Designing a minibinder against a Nitrospira nucleotidyltransferase domain-containing protein

A surface that mixes greasy side chains with charged ones sets a binder two tasks: covering the nonpolar atoms, and leaving each nearby charge either solvated or paired. The site on this nucleotidyltransferase domain-containing protein from Nitrospira sp. posed that problem, with tryptophan, methionine, tyrosine and alanine lying among arginines and acidic residues on a largely helical face. The structures and binding effects described here were all computed by a predictive model, and none was measured.

Target sequence: MKDEKLESAVTYLKQTVPGLLVVYRFGSEAQGTATPGSDIDLAVLAQNRLAPNTLVELQQRLATMLHRDVDLIDLRAISTVMQMQVLSTDDCLFSGDDRAREWFEMVVYASYARLNEERSGILDDVRTRGSVYAG

Starting binder, 71 residues: NLSPEEIYRKLFKQFMKLLRQLEEEGEESAEEKRAFKELMEDFLKDSLKNSTDPDLRELAKEMIEEVEEVE

The two are predicted to dock like this:
């Protein structure tokens, strides 16, 4: 589902972000808490990492356009865990280069698969030892 | 939240989707298709050799067979 304001926001990003490849929407999980004010979480992928001040300006403009709080993130600037949370929502609002998108997504899935295997073994050992010391 | 098996299946789904797109492009993308296929084969062979999870090793084996059938 897309509303007219969200389509306008995507159009704005297409016109403003050089090398924009993909725009995703994702849930309020980007904030890490269940807060009653979280409205719109957007993630962008561009050919190059965006400057932090550019991201702030875009976020402010989007919030004005949408009349809602916006959390805008750059997929190149966040952790693999966060990248996977965005991709798991599977809510792609715009894809300007399907091949670049597929490559990016594949790299994220592969990185996360490796990370998850390593963490599974370690987490089991830590939980056993951690409950003795922490608890 | 995704199990390791679910992650592998998502990865493989995306790999096959891109591979199909490259195949449809024919000869102009043949080098890219070959490179991409080799990358996925390398990932899966590493999993088969090094994963301590026998279910993931079996899944990687099945996926390698599917990748190798693509020409």
């Amino acid at each position: 589902m897309k509303d007219e304001k969200l389509e306008s926001a995507v159009t704005y990003l297409k016109q403003t972000v050089p090398g924009l490849l993909v725009v995703y929407r994702f849930g309020s999980e980007a904030q890490g808490t269940a807060t009653p004010g979280s409205d719109i979480d957007l993630a962008v992928l561009a050919q190059n990492r965006l400057a932090p001040n550019t991201l702030v300006e875009l976020q402010q403009r989007l919030a004005t356009m949408l009349h809602r709080d916006v959390d805008l993130i750059d997929l190149r600037a966040i952790s693999t865990v966060m990248q996977m949370q965005v991709l798991s929502t599977d809510d792609c609002l715009f894809s300007g280069d399907d091949r670049a998108r597929e490559w990016f997504e594949m790299v994220v899935y592969a990185s996360y698969a490796r990370l998850n295997e390593e963490r599974s073994g370690i987490l089991d050992d830590v939980r056993t030892r951690g409950s003795v010391y922490a608890g | 939240n995704l199990s390791p098996e679910e992650i592998y299946r998502k990865l493989f789904k995306q790999f096959m989707k891109l591979l199909r797109q490259l195949e449809e492009e024919g000869e102009e993308s043949a080098e890219e298709k070959r490179a991409f296929k080799e990358l996925m084969e390398d990932f899966l062979k590493d999993s088969l050799k090094n994963s301590t999870d026998p279910d993931l090793r079996e899944l990687a084996k099945e996926m390698i067979e599917e990748v190798e059938e693509v020409e």

In the starting model, the binder's first helix ran along the target from N116 and E117 at one end of the site to R99 at the other. Its second helix reached target R99, W103, M106, A110 and R114, and its third touched target E117. Each variant was made from the best design so far, called the parent, and swaps were carried forward only when the variant replaced it.

The first variant was L11→E + E25→G, both in the first helix. Binder L11 had rested against target M106, Y109 and A110, and E25 had formed a salt bridge with target R99. The predicted effect was strongly negative, and the model could not place the binder reliably. A carboxylate among nonpolar side chains was probably costly, although glycine also removed a charge pair and may have loosened the helix.

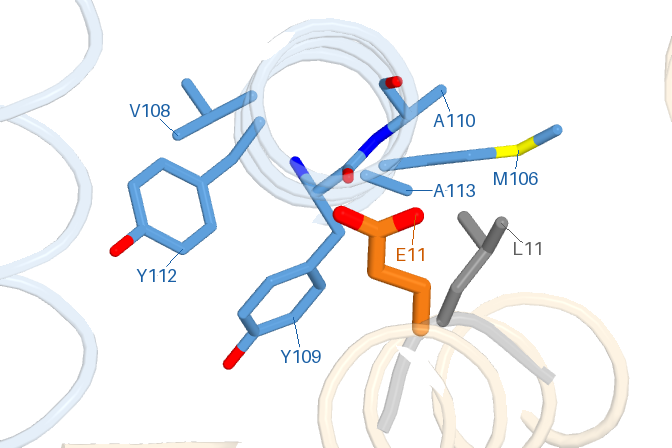
L11→E laid onto the parent's pose, with the old side chain gray, the new one orange, and target M106, V108, Y109, A110, Y112 and A113 blue. Dashes in these pictures mark polar contacts in a single prediction; some don't hold up in repeat predictions, and the text doesn't count them.

L11→F + L22→Y put rings in place of two binder leucines, one touching target M106, Y109 and A110, the other target R99. This was a poorer predicted binder, with no dependable binding geometry. Phenylalanine preserved the nonpolar character of position 11, so its shape may have been the difficulty, but the tyrosine's share was unknown.

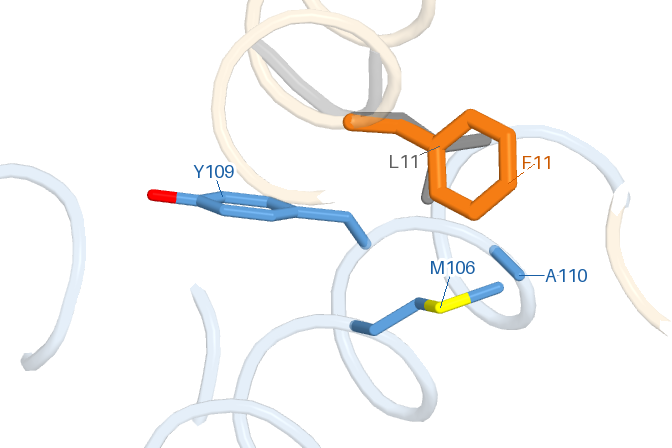
L11→F overlaid on the parent's pose, beside target M106, Y109 and A110.

In L18→Y + E25→S, the binder's leucine had lain against target R99, E102 and W103, and its glutamate had paired with R99. The predicted effect was negative. The complex was too uncertain for contacts to be read. Tyrosine may have crowded the space beside the target's tryptophan, while serine could not supply the lost charge.

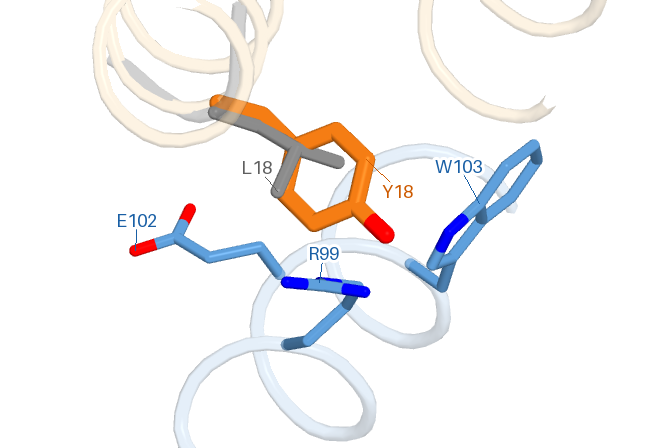
L18→Y placed on the parent's pose, with target R99, E102 and W103.

F43→Y + L56→F altered the second and third helices, where binder F43 had contacted target A110 and R114, and L56 had touched target E117. The variant was a poorer predicted binder and lacked a trustworthy placement. Burying a hydroxyl near the target's alanine was one possible cost, and extra bulk at binder position 56 another.

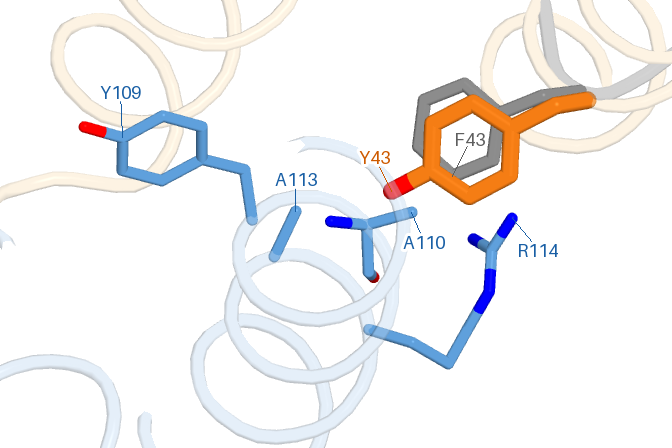
F43→Y superimposed on the parent's pose, near target Y109, A110, A113 and R114.

E32→P + S51→P introduced two prolines. Binder E32, in the second helix, had made a salt bridge with target R99 and a hydrogen bond to W103, whereas S51, in a loop, had only grazed target E117. The predicted effect was negative, and no clear arrangement emerged. Proline could make neither of the glutamate's polar contacts and may also have strained the backbone.

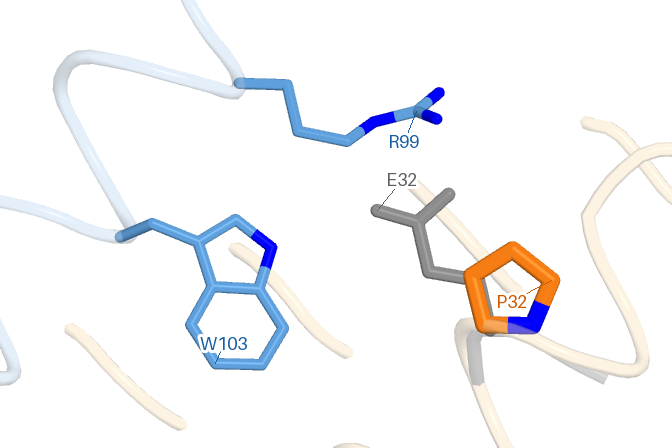
E32→P laid onto the parent's pose, next to target R99 and W103.

K17→E + E25→W changed two salt-bridging residues of the binder, K17 having paired with target E102 and E25 with target R99. The result was a much poorer predicted binder, whose position on the target was uncertain. Setting one glutamate opposite another plausibly turned attraction into repulsion, and tryptophan offered the arginine no countercharge.

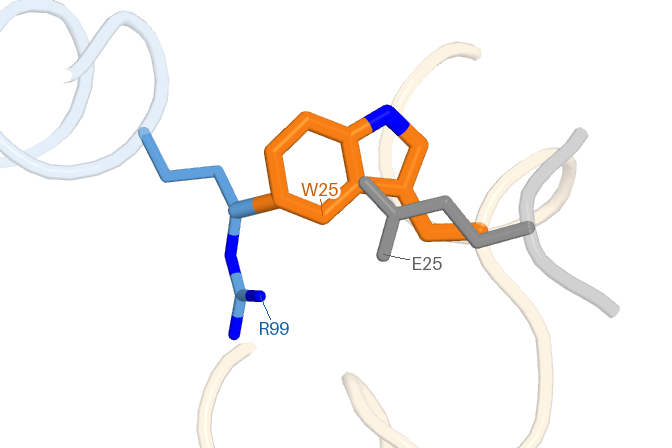
E25→W with target R99.

I7→T + Q14→N shortened two side chains in the first helix. Binder I7 had touched target Y112, A113 and N116, while Q14 had hydrogen-bonded to target E105 and leaned on Y109. Predicted binding was essentially unchanged, so the parent stayed. T7 still reached target Y112 and A113, and N14 lay against target M106. Either both smaller residues were tolerated or their effects cancelled.

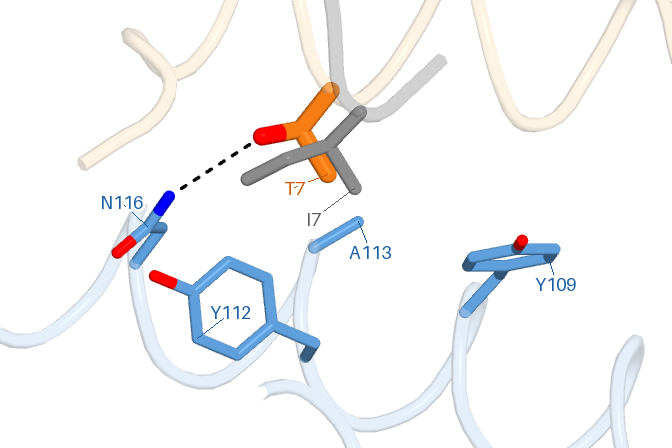
I7→T among target Y109, Y112, A113 and N116.

Q21→M + L22→Y sat farther along the same helix, where binder Q21 had only brushed target E102 and L22 had rested on target R99. The predicted effect was strongly positive, and this variant became the parent. M21 lay against target D98 and R99, and Y22 kept the contact with R99. Elsewhere, binder Y8 gained a hydrogen bond to target R114, and Q14 gained one to target E102 along with a contact to M106. Binder E32 lost its salt bridge and packing with target R99, and L39 left target M106. Methionine may have helped by covering the carbon portions of charged side chains, but with two swaps and a shifted interface, the credit could not be assigned.

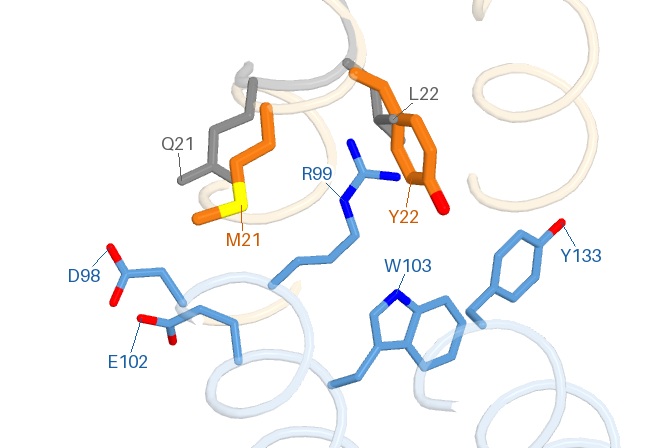
Q21→M + L22→Y with the old binder laid onto the new pose, near target D98, R99, E102, W103 and Y133.

L18→P + L39→Q was made on this new parent, in which binder L18 touched target E102, W103 and M106, and L39 touched target W103, V126 and R129. It was a far poorer predicted binder that the model could not seat convincingly. Proline lacks the backbone NH that a helix needs, so it probably disturbed the first helix, while both swaps removed leucines from around the target's tryptophan.

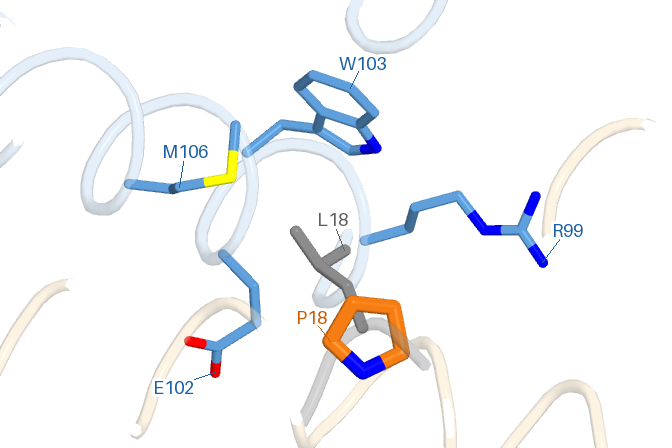
L18→P overlaid on the parent's pose, with target R99, E102, W103 and M106.

L11→F + L18→I exchanged nonpolar residues for other nonpolar ones. Binder L11 had contacted target M106, Y109 and A110, and L18 target E102, W103 and M106. The predicted effect was large and negative. F11 kept M106 and A110 but lost Y109, I18 retained the leucine's partners, and binder Y8 lost its hydrogen bond to target R114. These modest changes did not fully explain the drop. Both variants containing F11 had fared badly, which suggested a poor fit for the ring, though isoleucine's branching near the backbone could also have mattered.

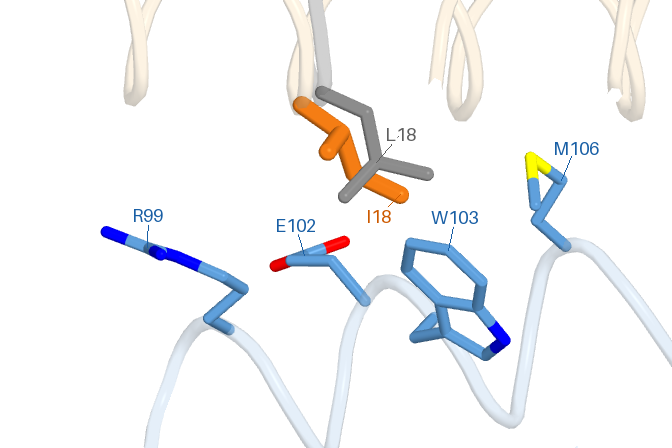
L18→I beside target R99, E102, W103 and M106.

Y8→R + L11→H changed neighbours on one face of the first helix. Binder Y8 had covered target A113 and hydrogen-bonded to R114 and E117, while L11 had occupied the patch of target M106, Y109 and A110. This was a much poorer predicted binder, with no reliable complex. Arginine may have been repelled by target R114, and histidine was probably too polar for the leucine's place.

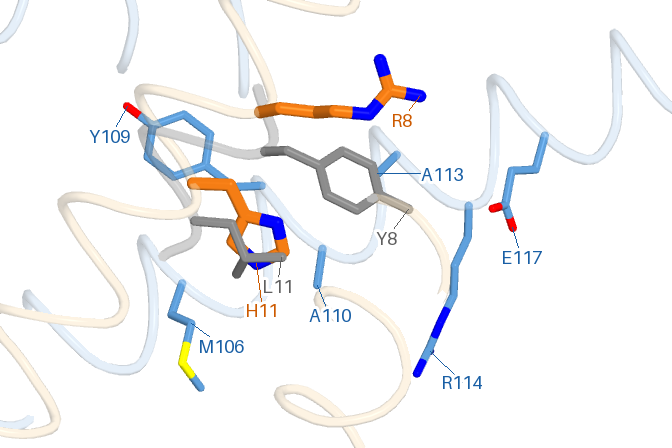
Y8→R + L11→H with target M106, Y109, A110, A113, R114 and E117.

In Q14→N + K17→M, the binder's glutamine had hydrogen-bonded to target E102 and touched M106 and Y109, while its lysine by now made only glancing contact with E102. The predicted effect was positive, and both swaps passed into the parent. N14 kept the glutamine's contacts and added target E105, and M17 settled against target E102. The shorter amide may have fitted more closely, with methionine supplying packing where the salt bridge had already lapsed. Asparagine had brought no net gain alongside I7→T, so any benefit from it may have depended on its surroundings.

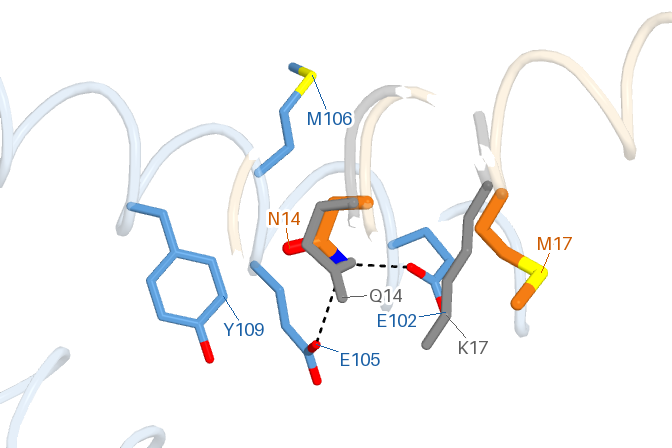
Q14→N + K17→M facing target E102, E105, M106 and Y109.

K10→V + F15→Y replaced a binder lysine that lay against target Y109 and a phenylalanine with no consistent target contact. The predicted effect was sharply negative, leaving the binding geometry unresolved. Valine is short and a weak helix former, so it may have lost the target's tyrosine, while the new hydroxyl at position 15 could have upset the binder's own packing.

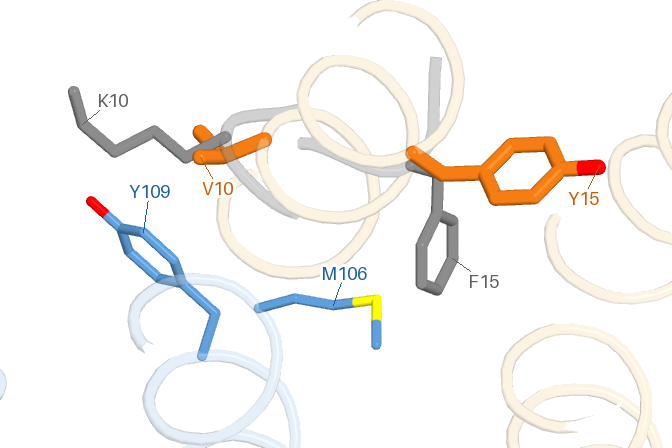
K10→V + F15→Y near target M106 and Y109.

With N14→Q + F36→Y, the original glutamine returned alongside a tyrosine in the second helix. Binder N14 had hydrogen-bonded to target E102 and touched E105, M106 and Y109, and F36 had rested on target W103 and M106. The variant was a far poorer predicted binder and could not be positioned with confidence. Since earlier parents had accommodated glutamine, a hydroxyl in the nonpolar contact at position 36 seemed the likelier cause, though it was never tested alone.

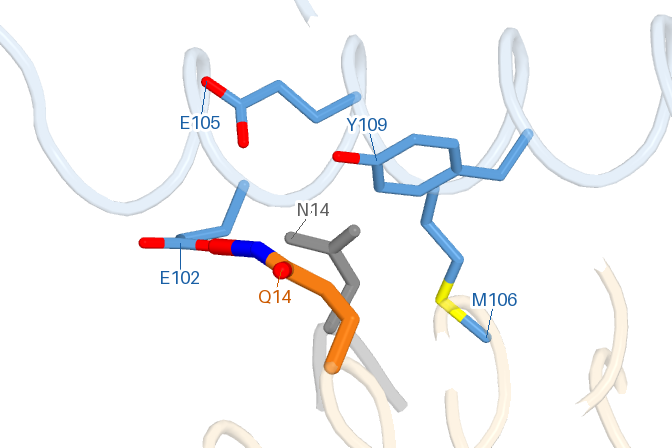
N14→Q with target E102, E105, M106 and Y109.

M21→Q + E25→D changed the binder methionine lying on target D98 and R99 and the glutamate paired with R99. The predicted effect was negative. D25 kept the salt bridge, and Q21 formed hydrogen bonds with target R99 and E102. Binder N14 shifted its hydrogen bond to the backbone of target E102 and lost contact with E105. The new polar bonds, which compete with water, may have been worth less than methionine's packing, although the shorter acid could also have contributed.

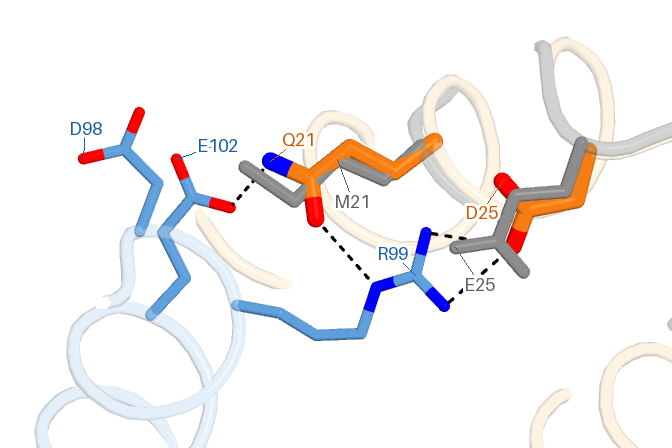
M21→Q + E25→D beside target D98, R99 and E102.

K10→L + N14→I put branched hydrocarbons at two binder positions that had both touched target Y109. N14 had also contacted target E105 and M106 and hydrogen-bonded to E102. A much poorer predicted binder resulted, without an interpretable interface. Isoleucine could not replace the amide's hydrogen bond and may have shielded the target's glutamates from water, while leucine removed a positive charge near an acidic surface.

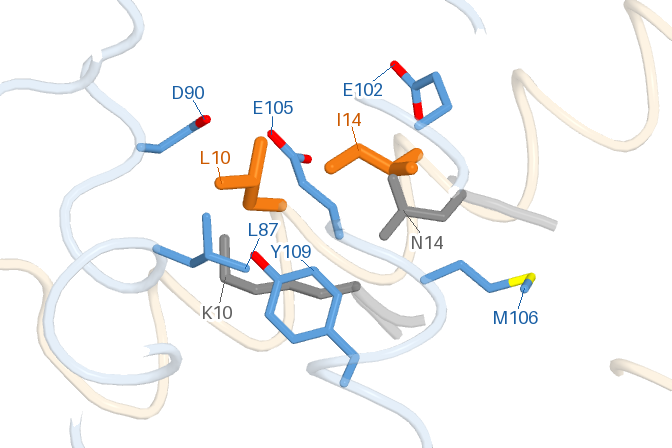
K10→L + N14→I laid onto the parent's pose, with target L87, D90, E102, E105, M106 and Y109.

M17→Y + L18→Y placed two rings side by side. Both old binder residues had touched target E102, and L18 had also reached W103 and M106. The predicted effect was strongly negative, and the model settled on no dependable complex. Crowding was a plausible reason, consistent with the earlier variant that carried tyrosine at position 18.

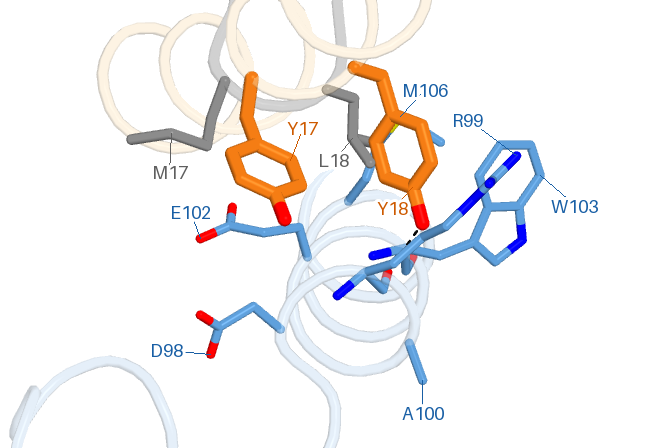
M17→Y + L18→Y among target D98, R99, A100, E102, W103 and M106.

K10→R + K13→R kept two positive charges but changed the groups carrying them. Binder K10 had lain against target Y109, and K13 had lacked a steady partner on the target. This was a better predicted binder, and it replaced the parent. R10 hydrogen-bonded to the backbone of target L87 and S88 and to Y109, while resting against S88, D90 and Y109. R13 formed a salt bridge with D90, in a target loop. Binder I7 also gained contact with target M84, and N50 with target E117. Arginine's longer reach and additional hydrogen-bond donors probably let the pair engage this flank of the site.

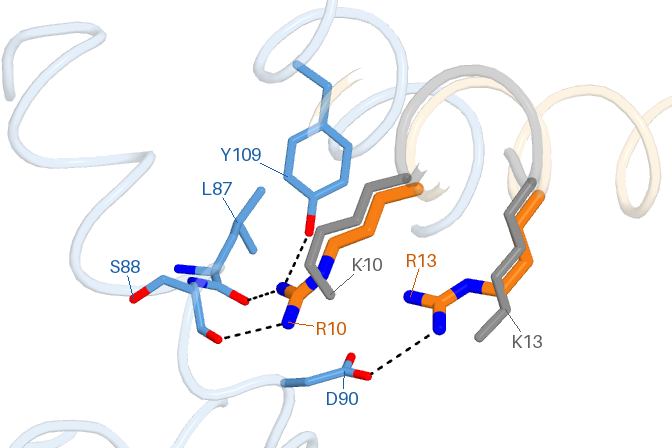
K10→R + K13→R with target L87, S88, D90 and Y109.

That variant was the best design overall, a far better predicted binder than the start, with a confidently modelled interface. It carried K10→R + K13→R + Q14→N + K17→M + Q21→M + L22→Y, all in the first helix.

Final binder: NLSPEEIYRRLFRNFMMLLRMYEEEGEESAEEKRAFKELMEDFLKDSLKNSTDPDLRELAKEMIEEVEEVE

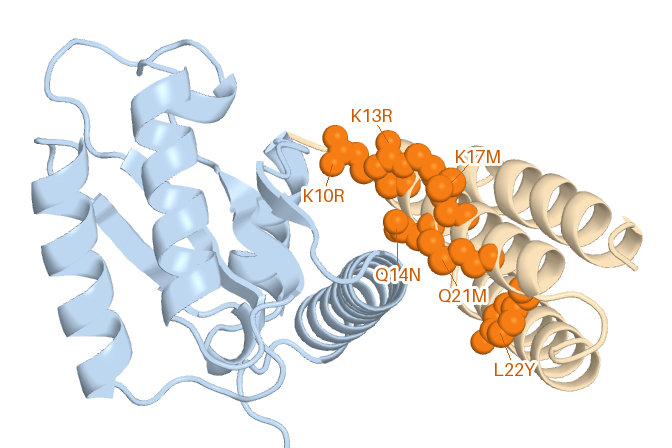
The final complex, with the target pale blue, the binder pale orange and the side chains that differ from the start as orange spheres.

Taken together, the predictions favored a binder with a closely fitted nonpolar centre: L11 on target M106, Y109 and A110, L18 and F36 on target W103 and M106, and F43 on target A110 and R114. Around that centre they favored arginines at binder positions 10 and 13 for the target's L87 to D90 stretch, a small amide at 14 for target E102 and E105, and methionines at 17 and 21 along target E102, D98 and R99. Toward the two ends, binder Y8 kept a hydrogen bond to target E117 and E25 a salt bridge to target R99. Binder Y22 had no steady contact in the final model, so its value remained unclear.

Because swaps always came in pairs, the preferences of single positions were inferences. On that footing, the predictions argued against charged or ring-bearing residues at binder position 11, against tyrosine, isoleucine or proline at 18, and against adding hydroxyls to F36 or F43. They also disfavored branched hydrocarbons at 10 and 14, prolines in the contacting helices, and replacing the glutamate that faced target R99.